Client: The target is L-threonine ammonia-lyase from Pseudomonadota: MVRSGRLARIKVSARDVPGVLAQITATVAAAGANIDEVHHQRAFTLLAAQNVEIELVLQTRGKEHVQQVIEQLRAAGMEAELM

The starting nanobody, numbered sequentially like the target, is: QVQLVESGGGLVQAGGSLRLSCAASGLTSSIIFLAWFRRAPGKEREFVAAIDWRDGSAYYADSVKGRFTISRDHAKNTVSLQMNSLRPEDTAVYYCAAFEYHPLGGGNSYRLSEYWGQGTRVTVSA

Co-folded model of the target and the binder:
Amino acid sequence: MVRSGRLARIKVSARDVPGVLAQITATVAAAGANIDEVHHQRAFTLLAAQNVEIELVLQTRGKEHVQQVIEQLRAAGMEAELM
Amino acid sequence: QVQLVESGGGLVQAGGSLRLSCAASGLTSSIIFLAWFRRAPGKEREFVAAIDWRDGSAYYADSVKGRFTISRDHAKNTVSLQMNSLRPEDTAVYYCAAFEYHPLGGGNSYRLSEYWGQGTRVTVSA
Repeated sequence: MVRSGRLARIKVSARDVPGVLAQITATVAAAGANIDEVHHQRAFTLLAAQNVEIELVLQTRGKEHVQQVIEQLRAAGMEAELM
Repeated sequence: QVQLVESGGGLVQAGGSLRLSCAASGLTSSIIFLAWFRRAPGKEREFVAAIDWRDGSAYYADSVKGRFTISRDHAKNTVSLQMNSLRPEDTAVYYCAAFEYHPLGGGNSYRLSEYWGQGTRVTVSA
């Protein structure tokens, strides 16, 4: 399968506070990527949900751009990884 | 269809204030964030502030907290950015952006639409 450098899927974990989706959206936009889809995944812990897990489908310029997005999300205090 | 038009930019001395406005039309989703971004000469676009259109919750970049205030006015379909205690580092073109989340029918999944204004220039002189 040819892996497109334009579409990427990343998983983001962040604190579950009001406006966390807005913060994630703004961070990705600041890095110059477009979000195509957002999938909100539930935490699997029995503790009160202190983190939200969100899957993002991004339009990017390629793999280097995806890594830049991940780095900016991490700099903003979130966990992010390529799926 | 969606249009965002910024206004209120200009020249101001350090320590001064400006109020930017963004007129928004054509937005249809029930989940909408409106935001301000800026691009300084030779730099990448950076986030400034965002507001949840529905409940008014606001979020700020650390560099502007305590100095800038984002607000919305449902009656006028506008979002504003009050900028106080301006510094030369705040010099940039300021862009209004809108992010609409459209449900995909599966509950927790959304397609996102992004819209951007043309920008308004703010120059802060020493």

Consultant: The structures and binding effects here are all computed predictions, not measurements.

Client: Say whether F99M, in the binder's CDR3, raises binding.

Consultant: It doesn't; it lowers predicted binding, so the starting design remains the incumbent. F99 rests against T25 and A29 on the target's helix, while methionine reaches only T25. Binder R45 also loses its hydrogen bond to the target's A29 backbone, and binder R111 its salt bridge to target D36. The broad ring probably covers this helix better than a flexible chain.

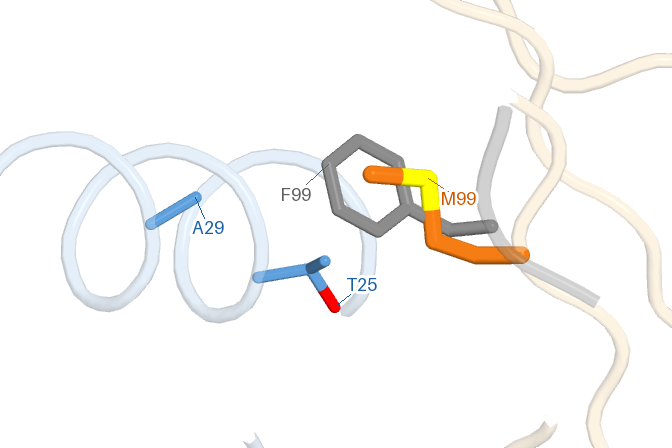
F99M beside target T25 and A29, with the old side chain gray, the new one orange and target residues blue. Here and below, any dashes link polar atoms that lie close in one sampled model; the discussion ignores those that don't recur across predictions.

Client: Does L112V, also in CDR3, improve binding to the target?

Consultant: Yes, it is predicted to, and this variant becomes the incumbent. Both residues pack against target I35 and form a backbone hydrogen bond with target D36. The contacts don't explain the gain, though valine's preference for extended backbones may suit pairing with a target strand.

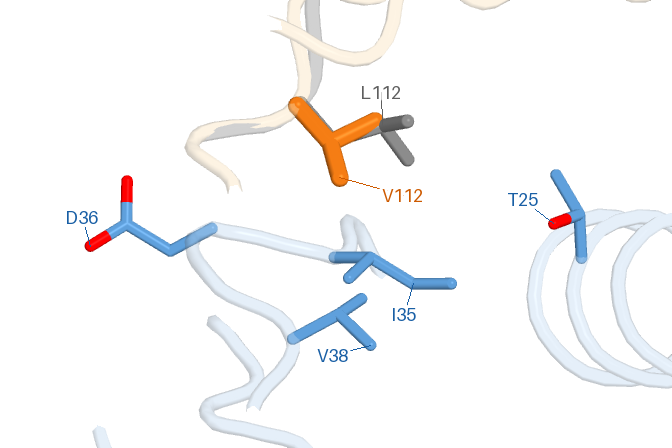
L112V with target T25, I35, D36 and V38.

Client: Does Y101W in CDR3 compromise binding relative to the incumbent?

Consultant: Yes, modelled binding suffers badly. Tryptophan keeps tyrosine's packing against target L21 and V38 but loses the hydrogen bond to target T25, and binder Y59 parts from target A22. The larger ring, lacking a hydroxyl, seems a poor fit between helix and strand.

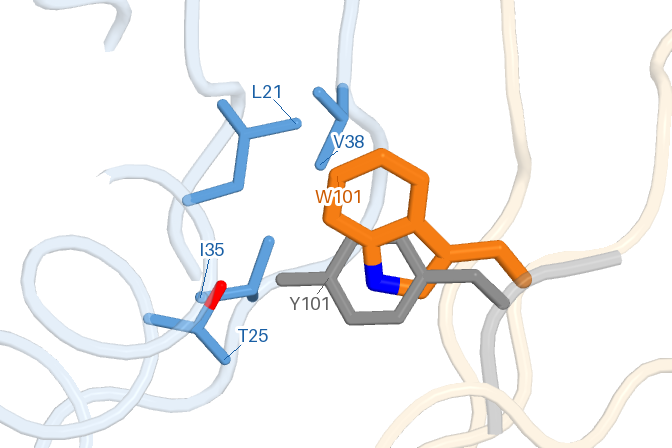
Y101W among target L21, T25, I35 and V38.

Client: Does F33L/A50G/N108G, one edit in each CDR, leave affinity intact?

Consultant: Predicted affinity actually increases, and all three edits carry forward. The pose shifts: L33 lies against target T25 and A26, while binder I32 takes over target L21 and A22 from F33. Binder F47 gains target A29, although binder F37, R45 and Y59 each lose a contact. Position 50 has no steady contact either way, and G108 keeps the backbone hydrogen bond to target H40 but loses the packing. The helix may sit better this way, but no single edit can take the credit.

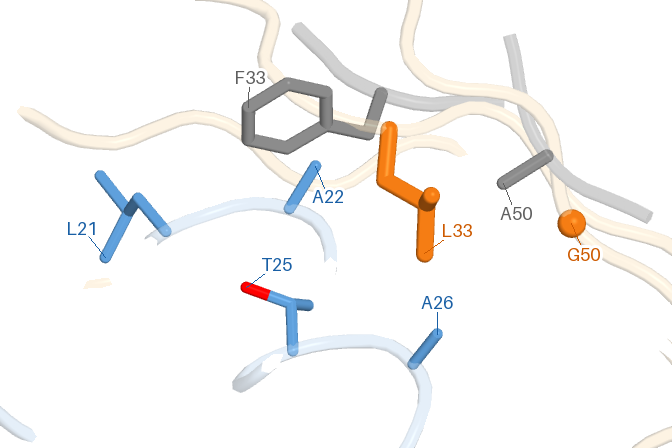
F33L and A50G with target L21, A22, T25 and A26.

Client: Imagine a variant differing from the incumbent only by S109Y in CDR3. How would its affinity compare?

Consultant: Expect far lower affinity. S109 packs against and hydrogen-bonds to H39 on the target's strand. The variant yields no reliable pose, so its contacts are unknown; plausibly, tyrosine is too bulky where the chains run so close.

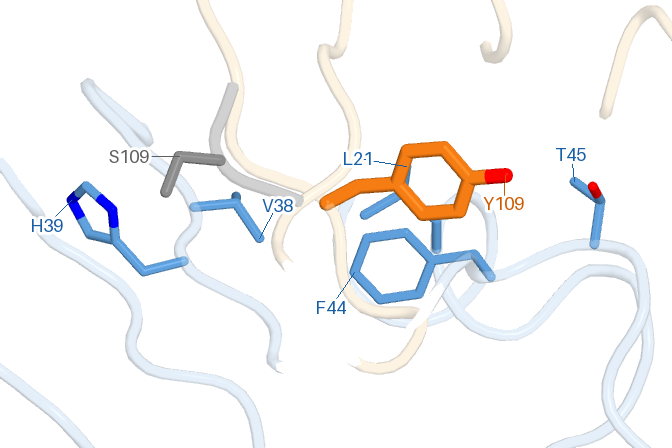
S109Y laid onto the earlier design's pose, near target V38, H39 and F44.

Client: Say whether I32F in CDR1 raises binding.

Consultant: It doesn't; computed binding falls sharply. Phenylalanine keeps target L21 and A22 and adds T25. However, binder Y101 loses its hydrogen bond to target T25 and its packing on V38, and binder V112 loses its backbone bond to target D36. The ring apparently makes room for itself at CDR3's expense.

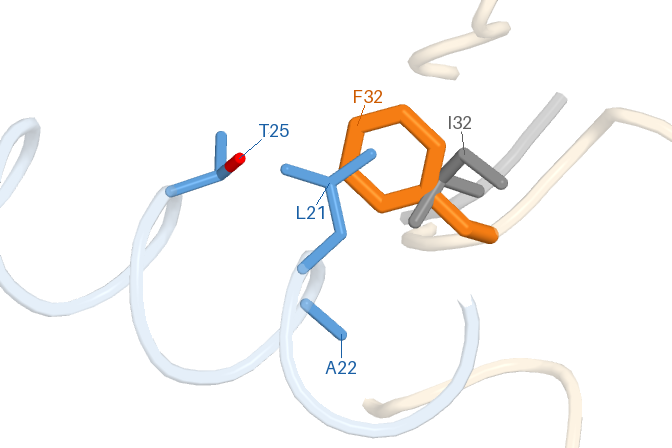
I32F beside target L21, A22 and T25.

Client: Does I32Y/L33Y/G108Q improve binding?

Consultant: No, it makes predicted binding much worse. Y32 lets go of the target, Y33 trades target T25 and A26 for A22, and binder Y101 loses target V38. Q108 retains the backbone bond to target H40. Two large rings may crowd the helix, though these edits aren't separated.

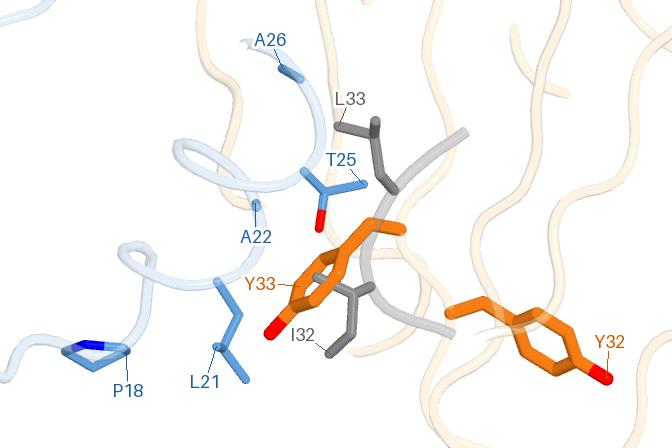
I32Y and L33Y with target L21, A22, T25 and A26.

Client: Does L33I/S109D/V112M compromise binding relative to the incumbent?

Consultant: Yes, severely, in the prediction. I33 moves onto target L21 and A22, which binder I32 vacates. D109 still holds target H39, but M112 only grazes target I35 and D36, and the backbone bonds from binder positions 108 and 112 disappear. Loosened strand pairing is a likely cause.

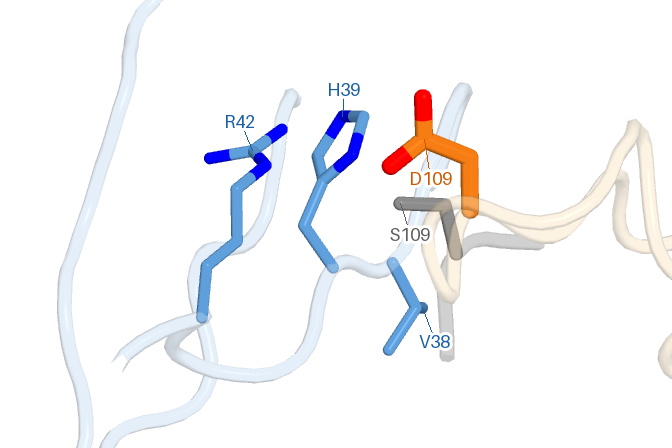
The S109D edit of this variant, with target V38, H39 and R42.

Client: Does S109D alone leave affinity intact?

Consultant: Yes, modelled affinity is intact, and the incumbent keeps serine. Aspartate preserves both interactions with target H39 and adds a hydrogen bond to the target's H40 backbone, without evident benefit. A compact polar residue seems sufficient, which points to L33I, V112M or the combination as the previous variant's problem.

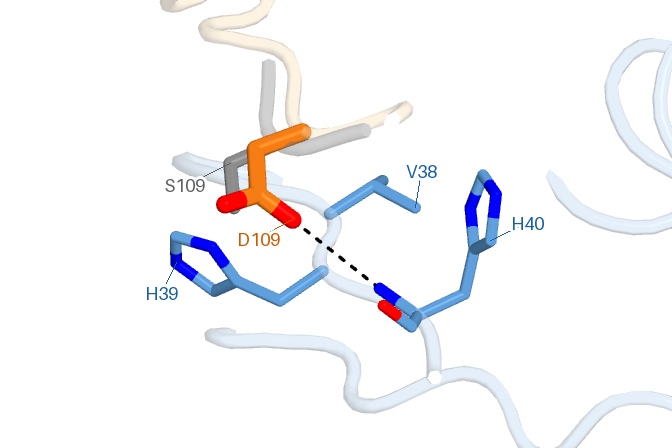
S109D with target V38, H39 and H40.

Client: Imagine the incumbent with only G108N, restoring the original residue. How would it compare?

Consultant: Expected affinity is comparable, so glycine stays. Asparagine regains packing on target H40, but both residues make the backbone bond, which needs no particular side chain. The earlier three-edit gain therefore probably comes from F33L, A50G or both.

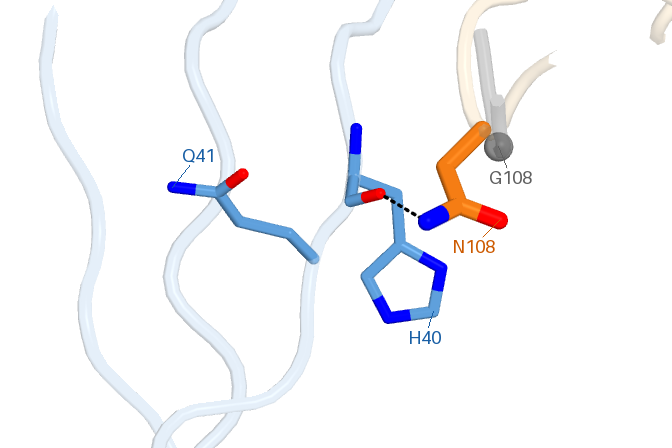
G108N beside target H40 and Q41.

Client: Say whether D52I/Y59N/E114M raises binding.

Consultant: It doesn't; it greatly lowers predicted binding, and no dependable pose emerges. In the incumbent's CDR2, D52 touches target A22 and Y59 spans target A22, Q23 and A26, while E114 in CDR3 hardly reaches target N34. Removing tyrosine's broad cover of the helix could be costly, but the cause can't be isolated.

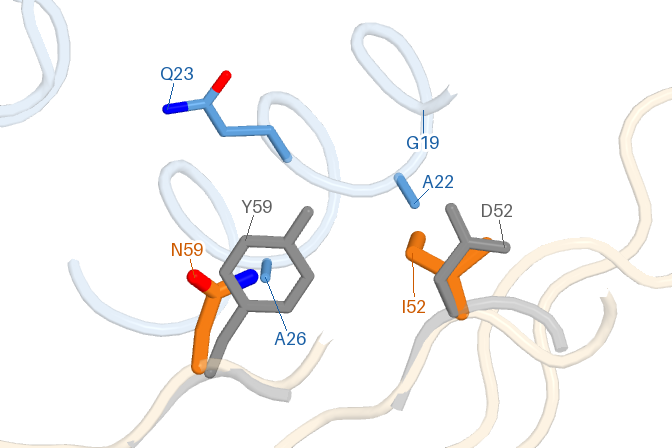
Y59N and D52I laid onto the earlier design's pose, with target G19, A22, Q23 and A26.

Client: Does L33D/S57G/G108N improve binding?

Consultant: No, computed binding is far worse. D33 leaves target T25 and A26 to hydrogen-bond with the A22 backbone, and binder I32 loses target L21 and A22. G57 in CDR2 merely brushes target P18 and G19, and new contacts, including those from N108 to target H40, don't compensate. Since G108N alone is neutral, I suspect the cost of placing a charge against a largely nonpolar helix face.

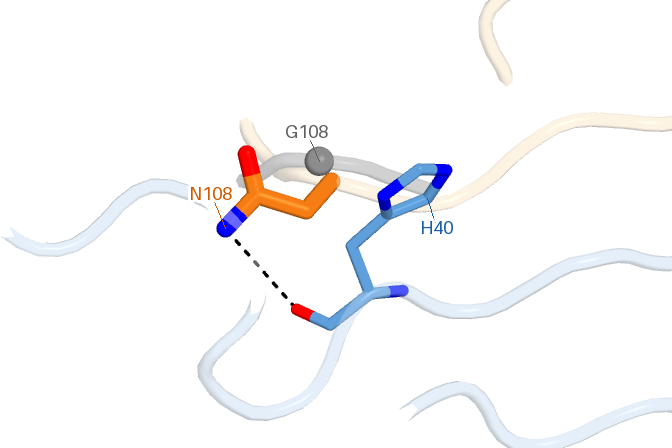
The G108N edit of this variant, beside target H40.

Client: Does Y101F compromise binding relative to the incumbent?

Consultant: Yes, it is predicted to. Phenylalanine still packs against target L21 and V38, and the only contact lost is the hydrogen bond to target T25. That suggests tyrosine's hydroxyl is useful in this incumbent.

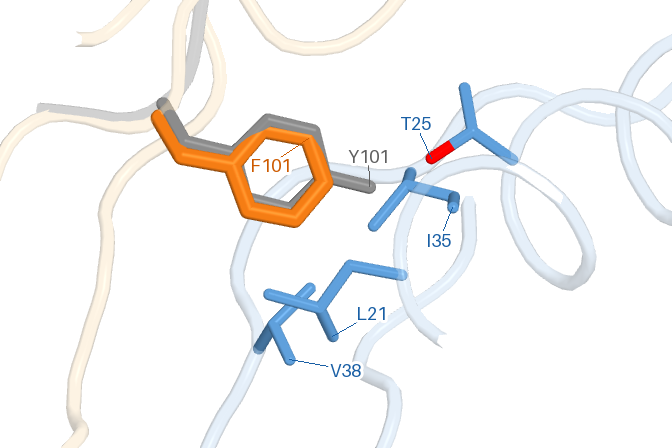
Y101F among target L21, T25, I35 and V38.

Client: Does E114R leave affinity intact?

Consultant: Modelled affinity actually increases, making this the incumbent. Where glutamate scarcely meets target N34, arginine packs against it and hydrogen-bonds to the target's I35 backbone. Binder R111 also gains a salt bridge with target E37. A long, positive hydrogen-bond donor probably suits this target strand, which carries the acidic D36 and E37.

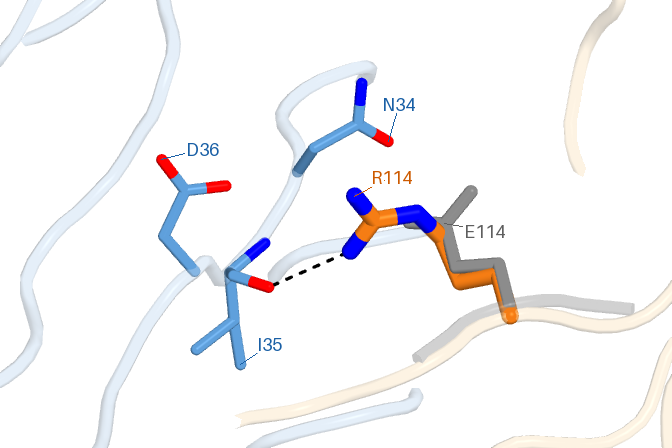
E114R with target N34, I35 and D36.

Client: Imagine a variant differing only by I32V. How would its affinity compare?

Consultant: Predicted affinity is roughly unchanged, so isoleucine stays. Valine covers the same target residues, L21 and A22, while binder L33 and Y59 pick up contact with that alanine. Either compact, branched side chain appears to fit.

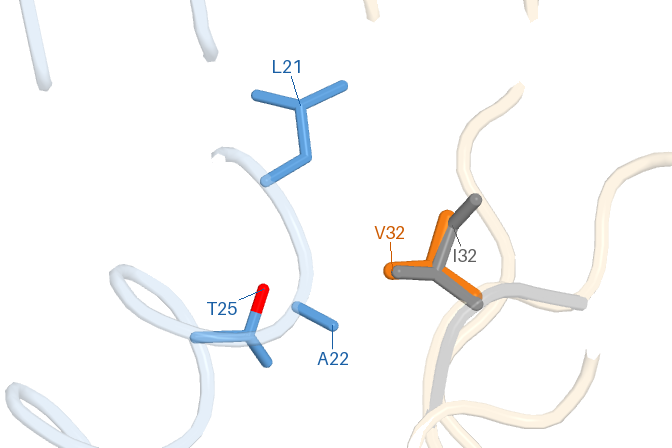
I32V beside target L21, A22 and T25.

Client: Say whether R54S/Y101F/G108N raises binding.

Consultant: It doesn't; computed binding is flat, and the incumbent stands. S54 in CDR2 gives up a marginal contact with target G19, and F101 again lacks the bond to target T25. Meanwhile, N108 adds packing on target H40, and binder Y110 on target V38. Those gains may offset the loss, or the hydroxyl may matter less with R114 present.

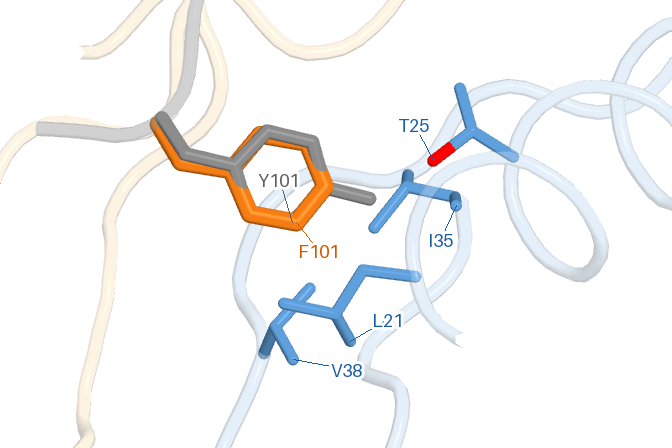
The Y101F edit of this variant, with target L21, T25, I35 and V38.

Client: Does G106E in CDR3 improve binding?

Consultant: No, it's predicted to be roughly neutral and isn't kept. Neither residue touches the target consistently, so the added charge presumably stays in solvent.

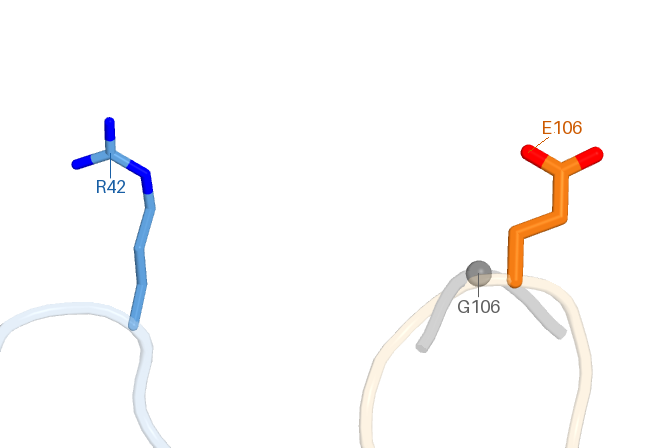
G106E with target R42.

Client: Which design is best overall?

Consultant: The incumbent, carrying F33L/A50G/N108G/L112V/E114R, is predicted to bind far better than the start, with a confidently modelled interface. Its sequence is: QVQLVESGGGLVQAGGSLRLSCAASGLTSSIILLAWFRRAPGKEREFVAGIDWRDGSAYYADSVKGRFTISRDHAKNTVSLQMNSLRPEDTAVYYCAAFEYHPLGGGGSYRVSRYWGQGTRVTVSA

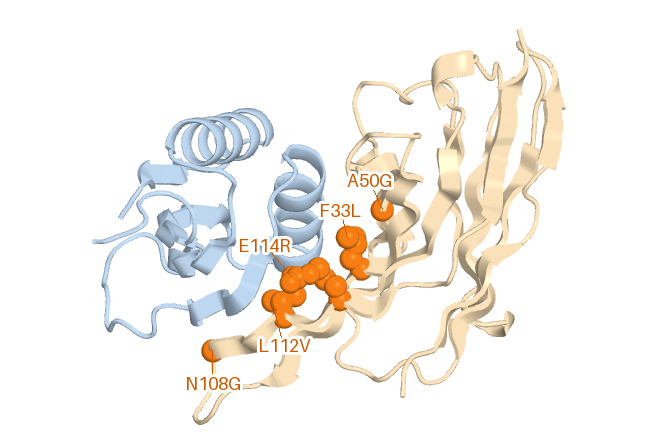
The final complex, with the target pale blue, the binder pale orange and side chains that differ from the start as orange spheres.

Client: What does this target want from a binder?

Consultant: The predictions favor covering two surfaces. The target's helix, from L21 to A30, suits modest aliphatic side chains in CDR1: isoleucine or valine at 32 and leucine at 33. Binder F47, D52, Y59 and F99 complete that cover, with phenylalanine preferred to methionine at 99. Binder Y101 bridges helix and strand, and tyrosine is the safest choice there, since phenylalanine breaks even only alongside other edits.

Along the target's strand, from N34 to H40, they favor backbone pairing through binder positions 108, 110 and 112. That goes with glycine or asparagine at 108, a small polar residue at 109 and valine at 112. Binder R111 meets target E37, while binder R114 reaches target N34 and the I35 backbone.

They argue against phenylalanine at binder position 32, tryptophan at 101 and tyrosine at 109, and less certainly against a charge at 33 or methionine at 112. Extra contacts bring no predicted benefit when they come at the cost of the strand pairing.